# Substitutions in a nanobody against phenylalanine-tRNA ligase beta subunit

The starting design was a 114-residue nanobody modelled against the beta subunit of phenylalanine-tRNA ligase from Bacillota. Its CDR2 lay on a target helix, with CDR1 and CDR3 reaching the neighboring strands.

Target: MKGRVYVAVLDMPAIVPLTSFARKFTGIAKFPAVTRDLSMVVPKEIQAGDIEKMIRQRGGKILESVKLFDLYEGDQVKEGCKSIAYSLAFRDMEKTLSDDEVGAAMKKILNGLQGMNIELRS

Starting nanobody: QVQLQESGGGLVQAGGSLRLSCAASGSISRADRMGWYRQAPGKQREFVAISIYGVTQYAGSVKGRFTISRDNAKNTVYLQMNSLEPEDTAVYYCNVRKDRREYWGQGTQVTVSA

In silico complex, binder last:
């Protein structure tokens, strides 16, 4: 007894089945993330926050992160526009995602962005 | 590294059809973007068609006549060109974006005679 130290009352021979405790911790398995890049040319007046909101809204539950990694407004971009690039990370906590599953999410995102009159080429 | 080789260009009469192919060395199954551009003599290179994860966009002058597609098993991108007009005469270039790099083919000539 005594092993319930941070727990109340501890008795050593009671090996509480560590399987139930370990099962709680091992139930958080990490499956690999799948990353996809998305670049676009947008009018300067379109706020990056609105673009990111659309991406998160359409990406669904498997969309884990949206990271801006490139922004360019120089003279190589069409007048009145800016070039923006995002890295999107997808993950499911219960399985490894297939390319088809990620592709479907990307299609939903891209269709939403087309509704904003955003040029998808860069 | 990805290397691109276009084929399928040539001489065709107005109203005819051509299918361009772009064979890639190295995998393009995870390319972010695939597209076709063209350059007519004395003009700047212009956008023709793009496909990003199956979502397509076309230049207004070719919409309804041209179709971009891909065959992952053959690692190849296509441009089906129907109802060709003399104004479609140009060198056509394949473009792929993968791993934040852009790759270009050397081009294939398309000539549309009246």

Numbering is sequential along each chain, not by an antibody scheme. Binder I52, Y53 and V55 gathered around target L110, while framework residues F47 and I50 rested against target R121. Binder R30 and R100 formed salt bridges with target D99 and D37, respectively. All structures and binding effects here are predictions, not experimental results.

Each trial was made from, and compared with, the best design so far, called the reference.

## Trial 1: D32->R/Y53->Q

Binder D32 sat against the like-charged target D37, and Y53 touched target R36, M106 and L110. Predicted binding was far weaker, with no reliable pose. Losing the ring may have outweighed any relief of charge repulsion.

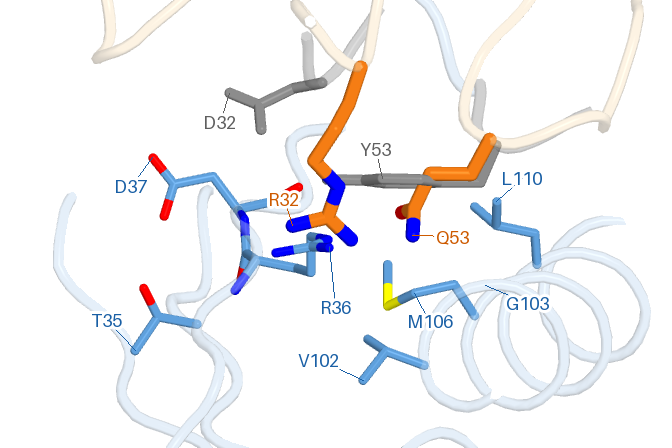
D32->R/Y53->Q on the earlier pose near target R36, D37, M106 and L110, with old side chains gray, new ones orange and target residues blue. Here and below, any dashes link polar atoms that lie close in one sampled model; the text goes by what most predictions agree on, which may be fewer bonds.

## Trial 2: Y53->F/R100->Y

Binder Y53 lay on the helix, while R100 paired with target D37 and touched target F69. The variant was expected to be a much weaker binder and could not be placed confidently. The missing hydroxyl, the missing charge or both could have been responsible.

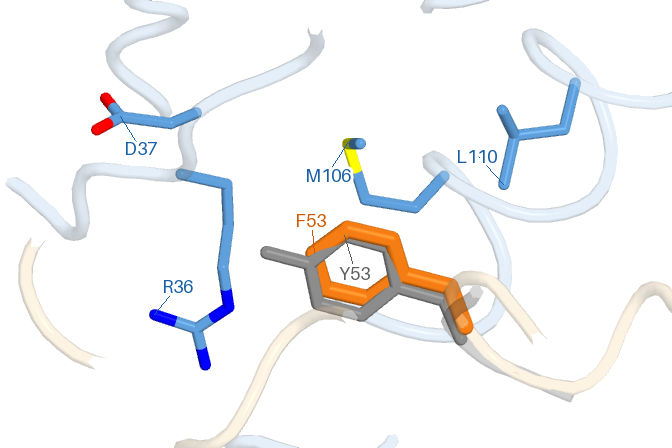
Y53->F on the earlier pose, beside target R36, M106 and L110.

## Trial 3: R97->L/R100->Y

In CDR3, R97 grazed target S39 and S122, and R100 held target D37. Predicted binding fell sharply, and the pose was uncertain. Removing two positive charges near an aspartate may have been costly.

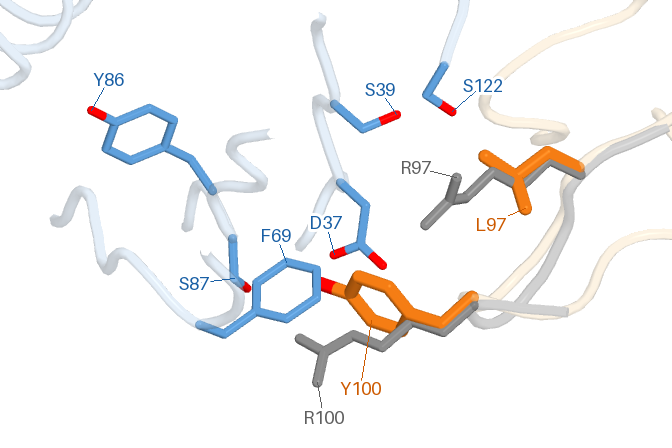
R97->L/R100->Y on the earlier pose, near target D37, S39, F69 and S122.

## Trial 4: R33->L/R100->K

Binder R33 hydrogen-bonded to target S122, and R100 bridged to target D37. Binding was predicted to be far weaker, without a dependable pose. Lysine kept the charge, but leucine has no hydrogen-bonding side chain, which perhaps loosened the hold on the target's tail.

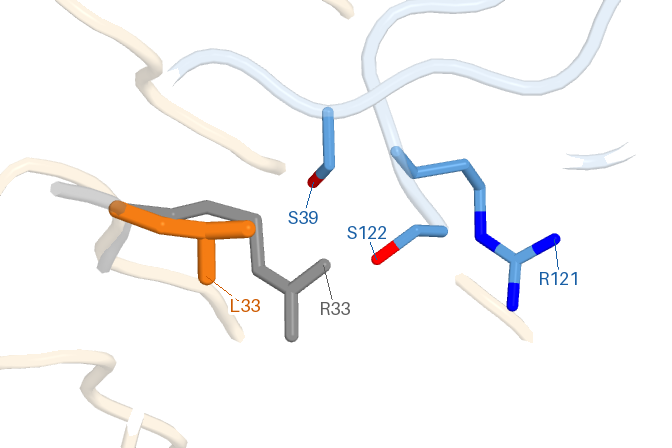
R33->L on the earlier pose, with target S39, R121 and S122.

## Trial 5: I52->N/R100->H

Binder I52 touched target L110 and L120, and R100 met target D37 and F69. A much weaker binder was predicted, with no clear placement. Polar asparagine probably suited the leucines poorly, and mostly neutral histidine was unlikely to keep the salt bridge.

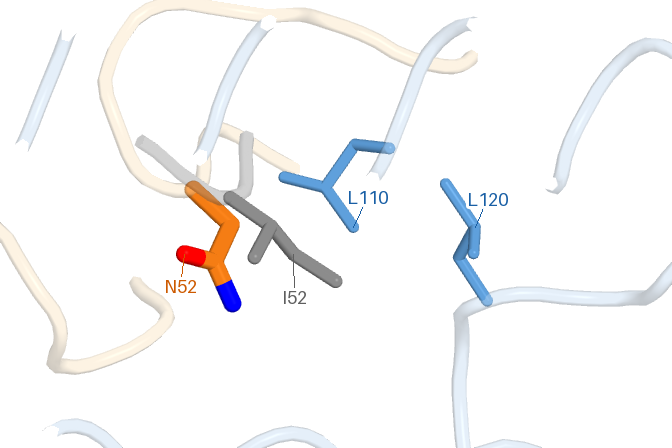
I52->N on the earlier pose, next to target L110 and L120.

## Trial 6: R30->W/R100->Y

These substitutions removed the arginines paired with target D99 and D37. Predicted binding was essentially unchanged, and the reference stayed. Neither new ring made a lasting contact, and binder I52 left its leucines. However, Y53 gained target G103 and K107, and V55 gained target N111, which may have compensated.

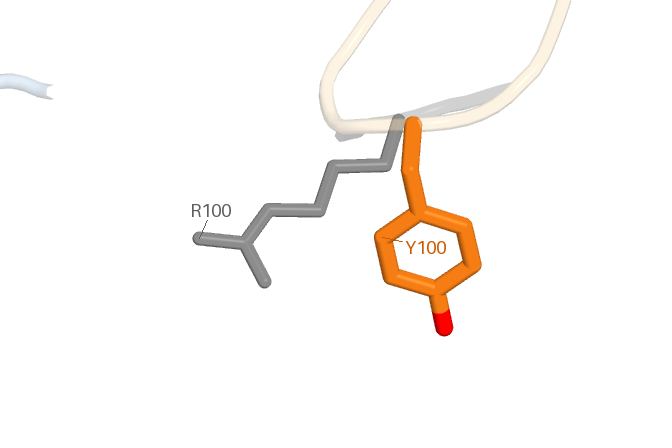
R100->Y, with the old binder laid onto the new pose and no target residue close enough to draw.

## Trial 7: R33->Q/I50->K

Binder R33 bonded to target S122, and I50 leaned on target R121. Predicted binding was weaker. No trustworthy pose emerged, though a lysine beside that arginine could plausibly have been repelled.

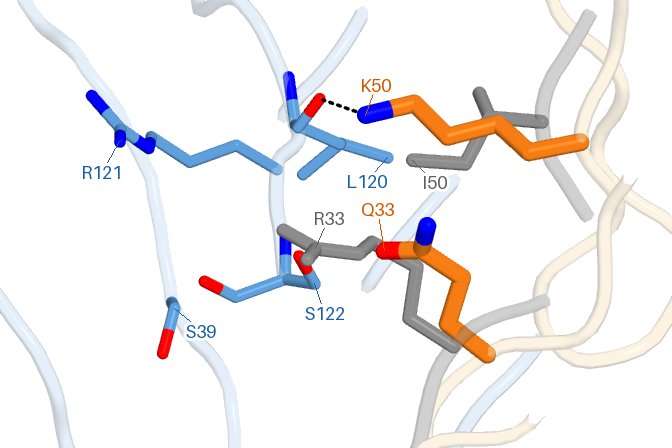
R33->Q/I50->K near target L120, R121 and S122.

## Trial 8: Y53->G/R100->K

Binder Y53 covered target M106 and L110, while R100 engaged target D37. This pair was expected to bind far more weakly, and its placement was unresolved. Glycine presumably left the hydrophobic patch uncovered.

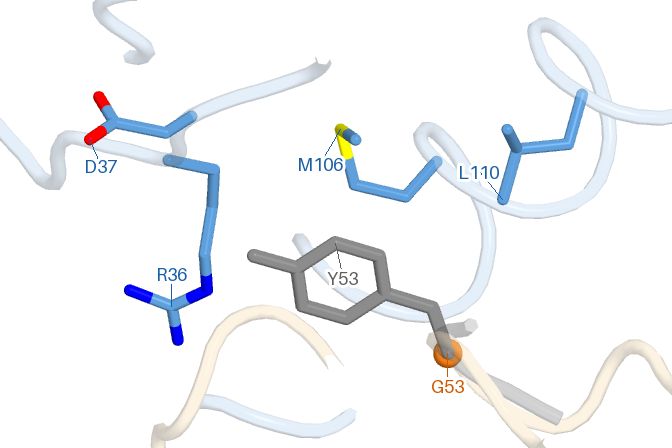
Y53->G on the earlier pose, facing target R36, M106 and L110.

## Trial 9: Y53->V/V55->Y

Binder Y53 and V55 shared target L110, with V55 also touching target K107. Exchanging them made predicted binding much weaker and left the pose in doubt. The helix may have needed the large and small side chains in their original order.

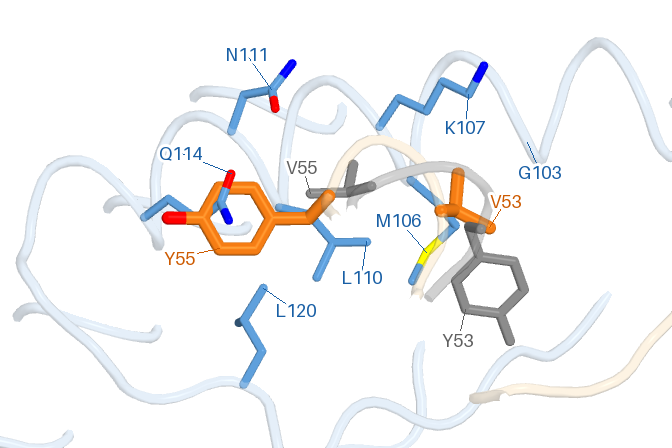
Y53->V/V55->Y on the earlier pose, along target M106, K107 and L110.

## Trial 10: R97->K/D99->G

Binder R97 only brushed target S39 and S122, and the binder's own D99 had no stable contact. Predicted binding was stronger, and this variant became the reference.

Neither new residue held the target steadily. Elsewhere, binder Y53 traded packing against target R36 for a hydrogen bond and gained target G103, while T56 made a backbone hydrogen bond to target Q114. Binder D32 no longer crowded target D37, and R100 lost target F69. Glycine's flexibility or the removal of an acidic side chain may have let the nanobody settle differently, but neither substitution was tested alone.

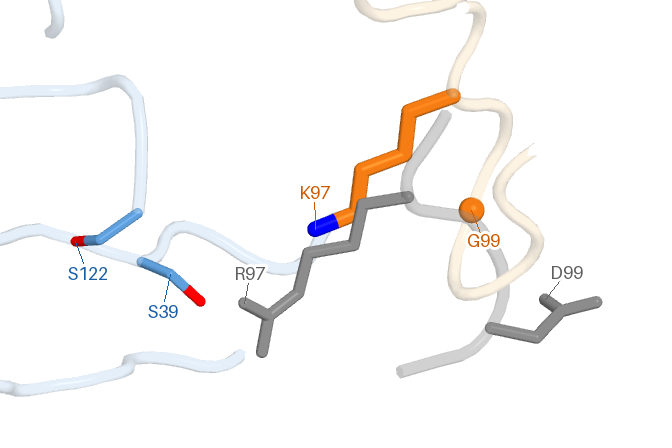
R97->K/D99->G with target S39 and S122.

## Trial 11: D32->V/Y53->R

Binder D32 now skimmed target R36, while Y53 bonded to that arginine and touched target G103, M106 and L110. Predicted binding dropped steeply, with no convincing pose. An arginine facing target R36 could have introduced repulsion.

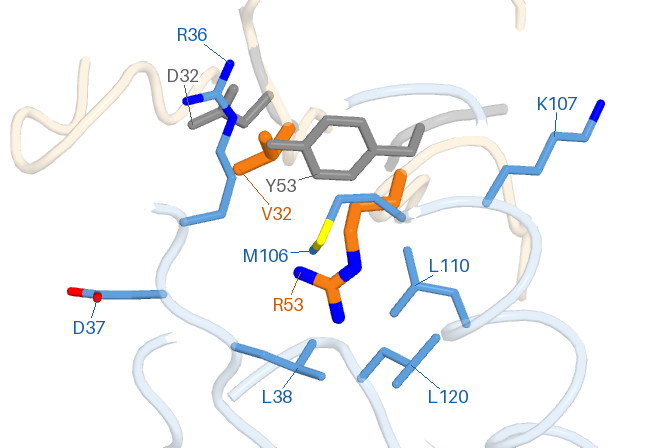
D32->V/Y53->R on the earlier pose, near target R36, D37 and M106.

## Trial 12: R30->Y/Y53->T

Binder R30 had no steady partner in this reference, whereas Y53 spanned target R36 and the helix. The result was expected to be a far weaker binder. Its pose was unreliable, but threonine was probably too short to span that gap.

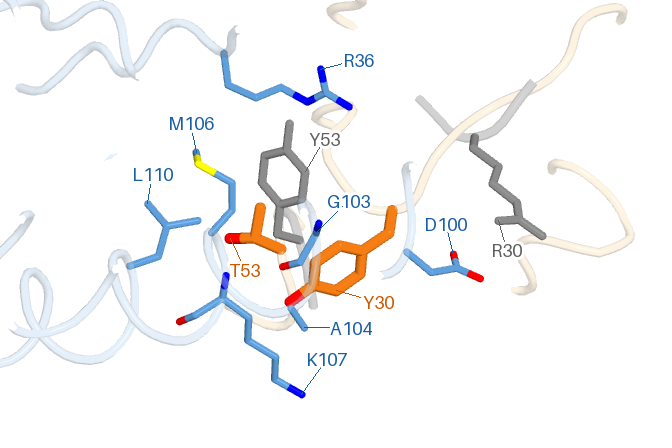
R30->Y/Y53->T on the earlier pose, near target R36, D100 and M106.

## Trial 13: I52->T/Y53->W

Binder I52 and Y53 both touched target L110, and Y53 bonded to target R36. Computed binding was much weaker, and the contacts could not be assigned confidently. Threonine offered less hydrophobic surface, and tryptophan may have been too bulky.

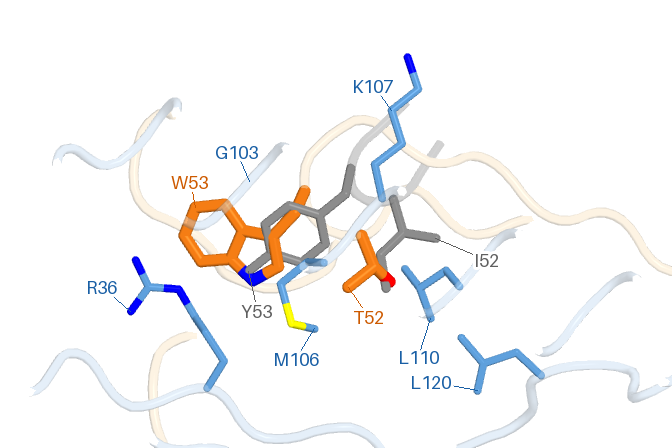
I52->T/Y53->W beside target R36, M106, L110 and L120.

## Trial 14: D32->Y/V55->F

Binder D32 lightly touched target R36, and V55 rested on target K107 and L110. Predicted binding weakened.

In a shifted pose, binder Y32 met target D37, L38 and S39, and F55 added target N111, Q114 and L120. Binder R33 and Y37 gained hydrogen bonds to the backbone of the target's tail, but T56 lost its bond to target Q114. The larger rings may have gained contact at the expense of overall fit.

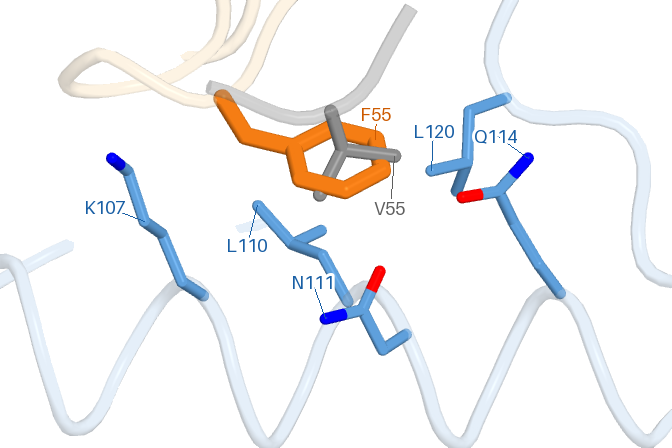
V55->F against target K107, L110, N111, Q114 and L120.

## Trial 15: D32->W/Q57->Y

Binder D32 was peripheral, while Q57 hydrogen-bonded to the backbone of target I118 and L120. The variant was expected to be a weaker binder.

The pose moved, leaving binder W32 without a steady partner. Y57 lay against target Q114 and L120 but lacked glutamine's hydrogen bonds. A new bond from binder Y37 to the target S122 backbone apparently did not make up the difference.

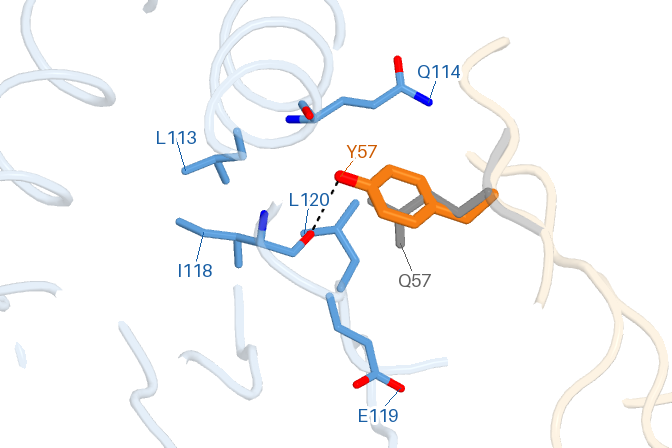
Q57->Y near target Q114, I118 and L120, with the old binder laid onto the new pose.

## Trial 16: Y53->S/V55->W

Binder Y53 linked target R36 to the helix, where V55 touched target K107 and L110. Predicted binding was far weaker, with no settled pose. Serine probably could not fill tyrosine's place, and tryptophan may have crowded the helix.

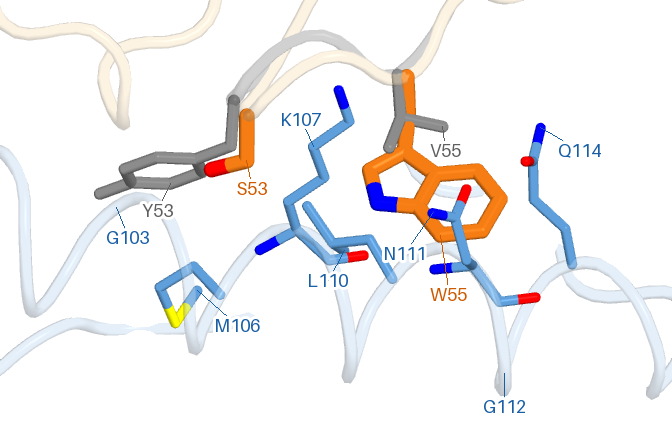
Y53->S/V55->W on the earlier pose, along target M106, K107, L110 and N111.

## Trial 17: D32->Y/Q57->V

Binder D32 hardly reached target R36, and Q57 held the backbone of target I118 and L120. Much weaker binding was predicted, and the placement was doubtful. Valine's side chain cannot form those hydrogen bonds, which likely contributed.

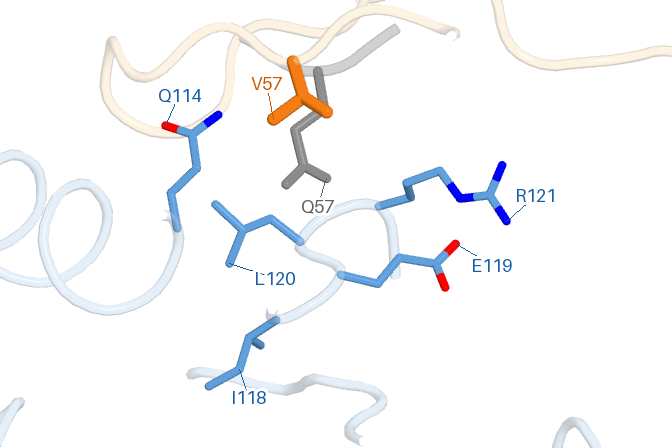
Q57->V beside target Q114, I118, E119 and L120.

## Trial 18: A31->S/T56->I

Binder A31 had no persistent contact, and T56 made a backbone hydrogen bond to target Q114. Predicted binding was far stronger, and both substitutions joined the reference.

Binder S31 only grazed target R36, and I56 kept the backbone bond. Binder R30 gained a hydrogen bond to the target D99 backbone, while R33 bonded to the target L120 backbone and lay against target R121. The new side chains' own contacts did not explain the gain, so an indirect effect on loop shape was one possibility.

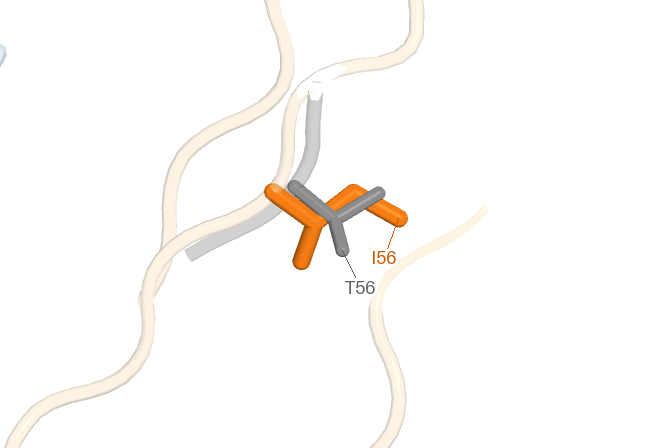
T56->I, with no target residue close enough to draw.

## Trial 19: V55->Y/R100->H

Binder V55 touched target L110, and R100 paired with target D37 and again met target F69. This variant was expected to bind much more weakly.

Binder Y55 added target N111 and Q114, but H100 found no steady partner, and the contacts just gained by binder R30 and R33 disappeared. The lost salt bridge and the extra bulk on the helix may both have mattered.

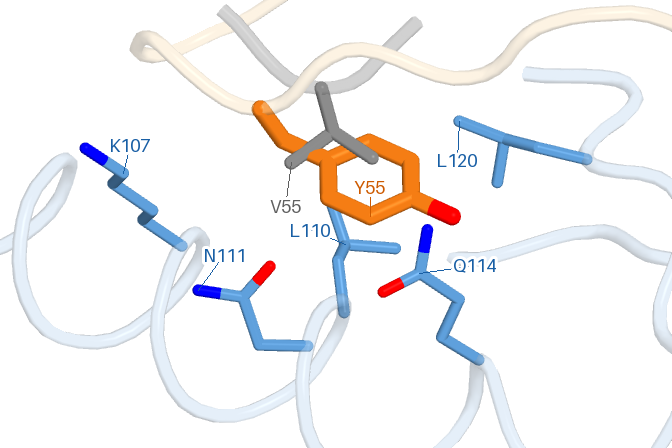
V55->Y near target L110, N111 and Q114.

## The best design and what the target favors

The best design came from trial 18 and carried A31->S/T56->I/R97->K/D99->G. It was predicted to bind far more strongly than the start, with moderate confidence in its interface.

Final nanobody: QVQLQESGGGLVQAGGSLRLSCAASGSISRSDRMGWYRQAPGKQREFVAISIYGVIQYAGSVKGRFTISRDNAKNTVYLQMNSLEPEDTAVYYCNVKKGRREYWGQGTQVTVSA

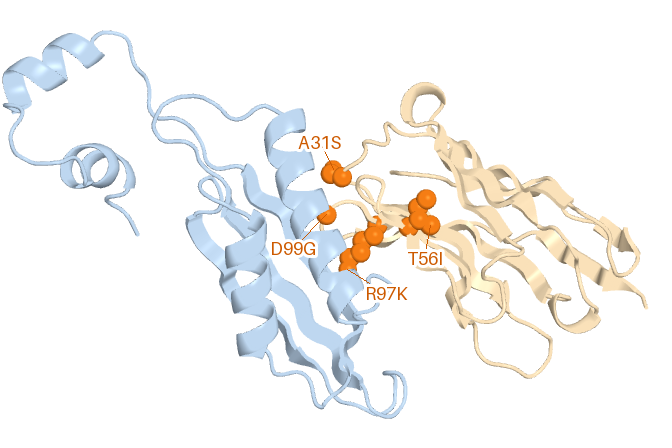
The final complex, with the target pale blue, the binder pale orange and side chains that differ from the start as orange spheres.

The predictions favored a CDR2 with aliphatic I52 and V55 on target L110, Y53 covering the helix while bonding to target R36, and Q57 bonding to the backbone of target I118 and L120. Around this core, binder R33, F47 and I50 held the target's tail, and R30 and R100 paired with target D100 and D37 in the final model. Those two arginines were once replaced together without a predicted penalty, so they seemed less essential.

The predictions disfavored replacing binder Y53 or Q57, putting an aromatic ring at 32 or 55, and making 50 or 52 polar, although paired substitutions left individual blame uncertain. They favored keeping the contacting side chains and adjusting nearby loop positions whose own side chains made little contact with the target.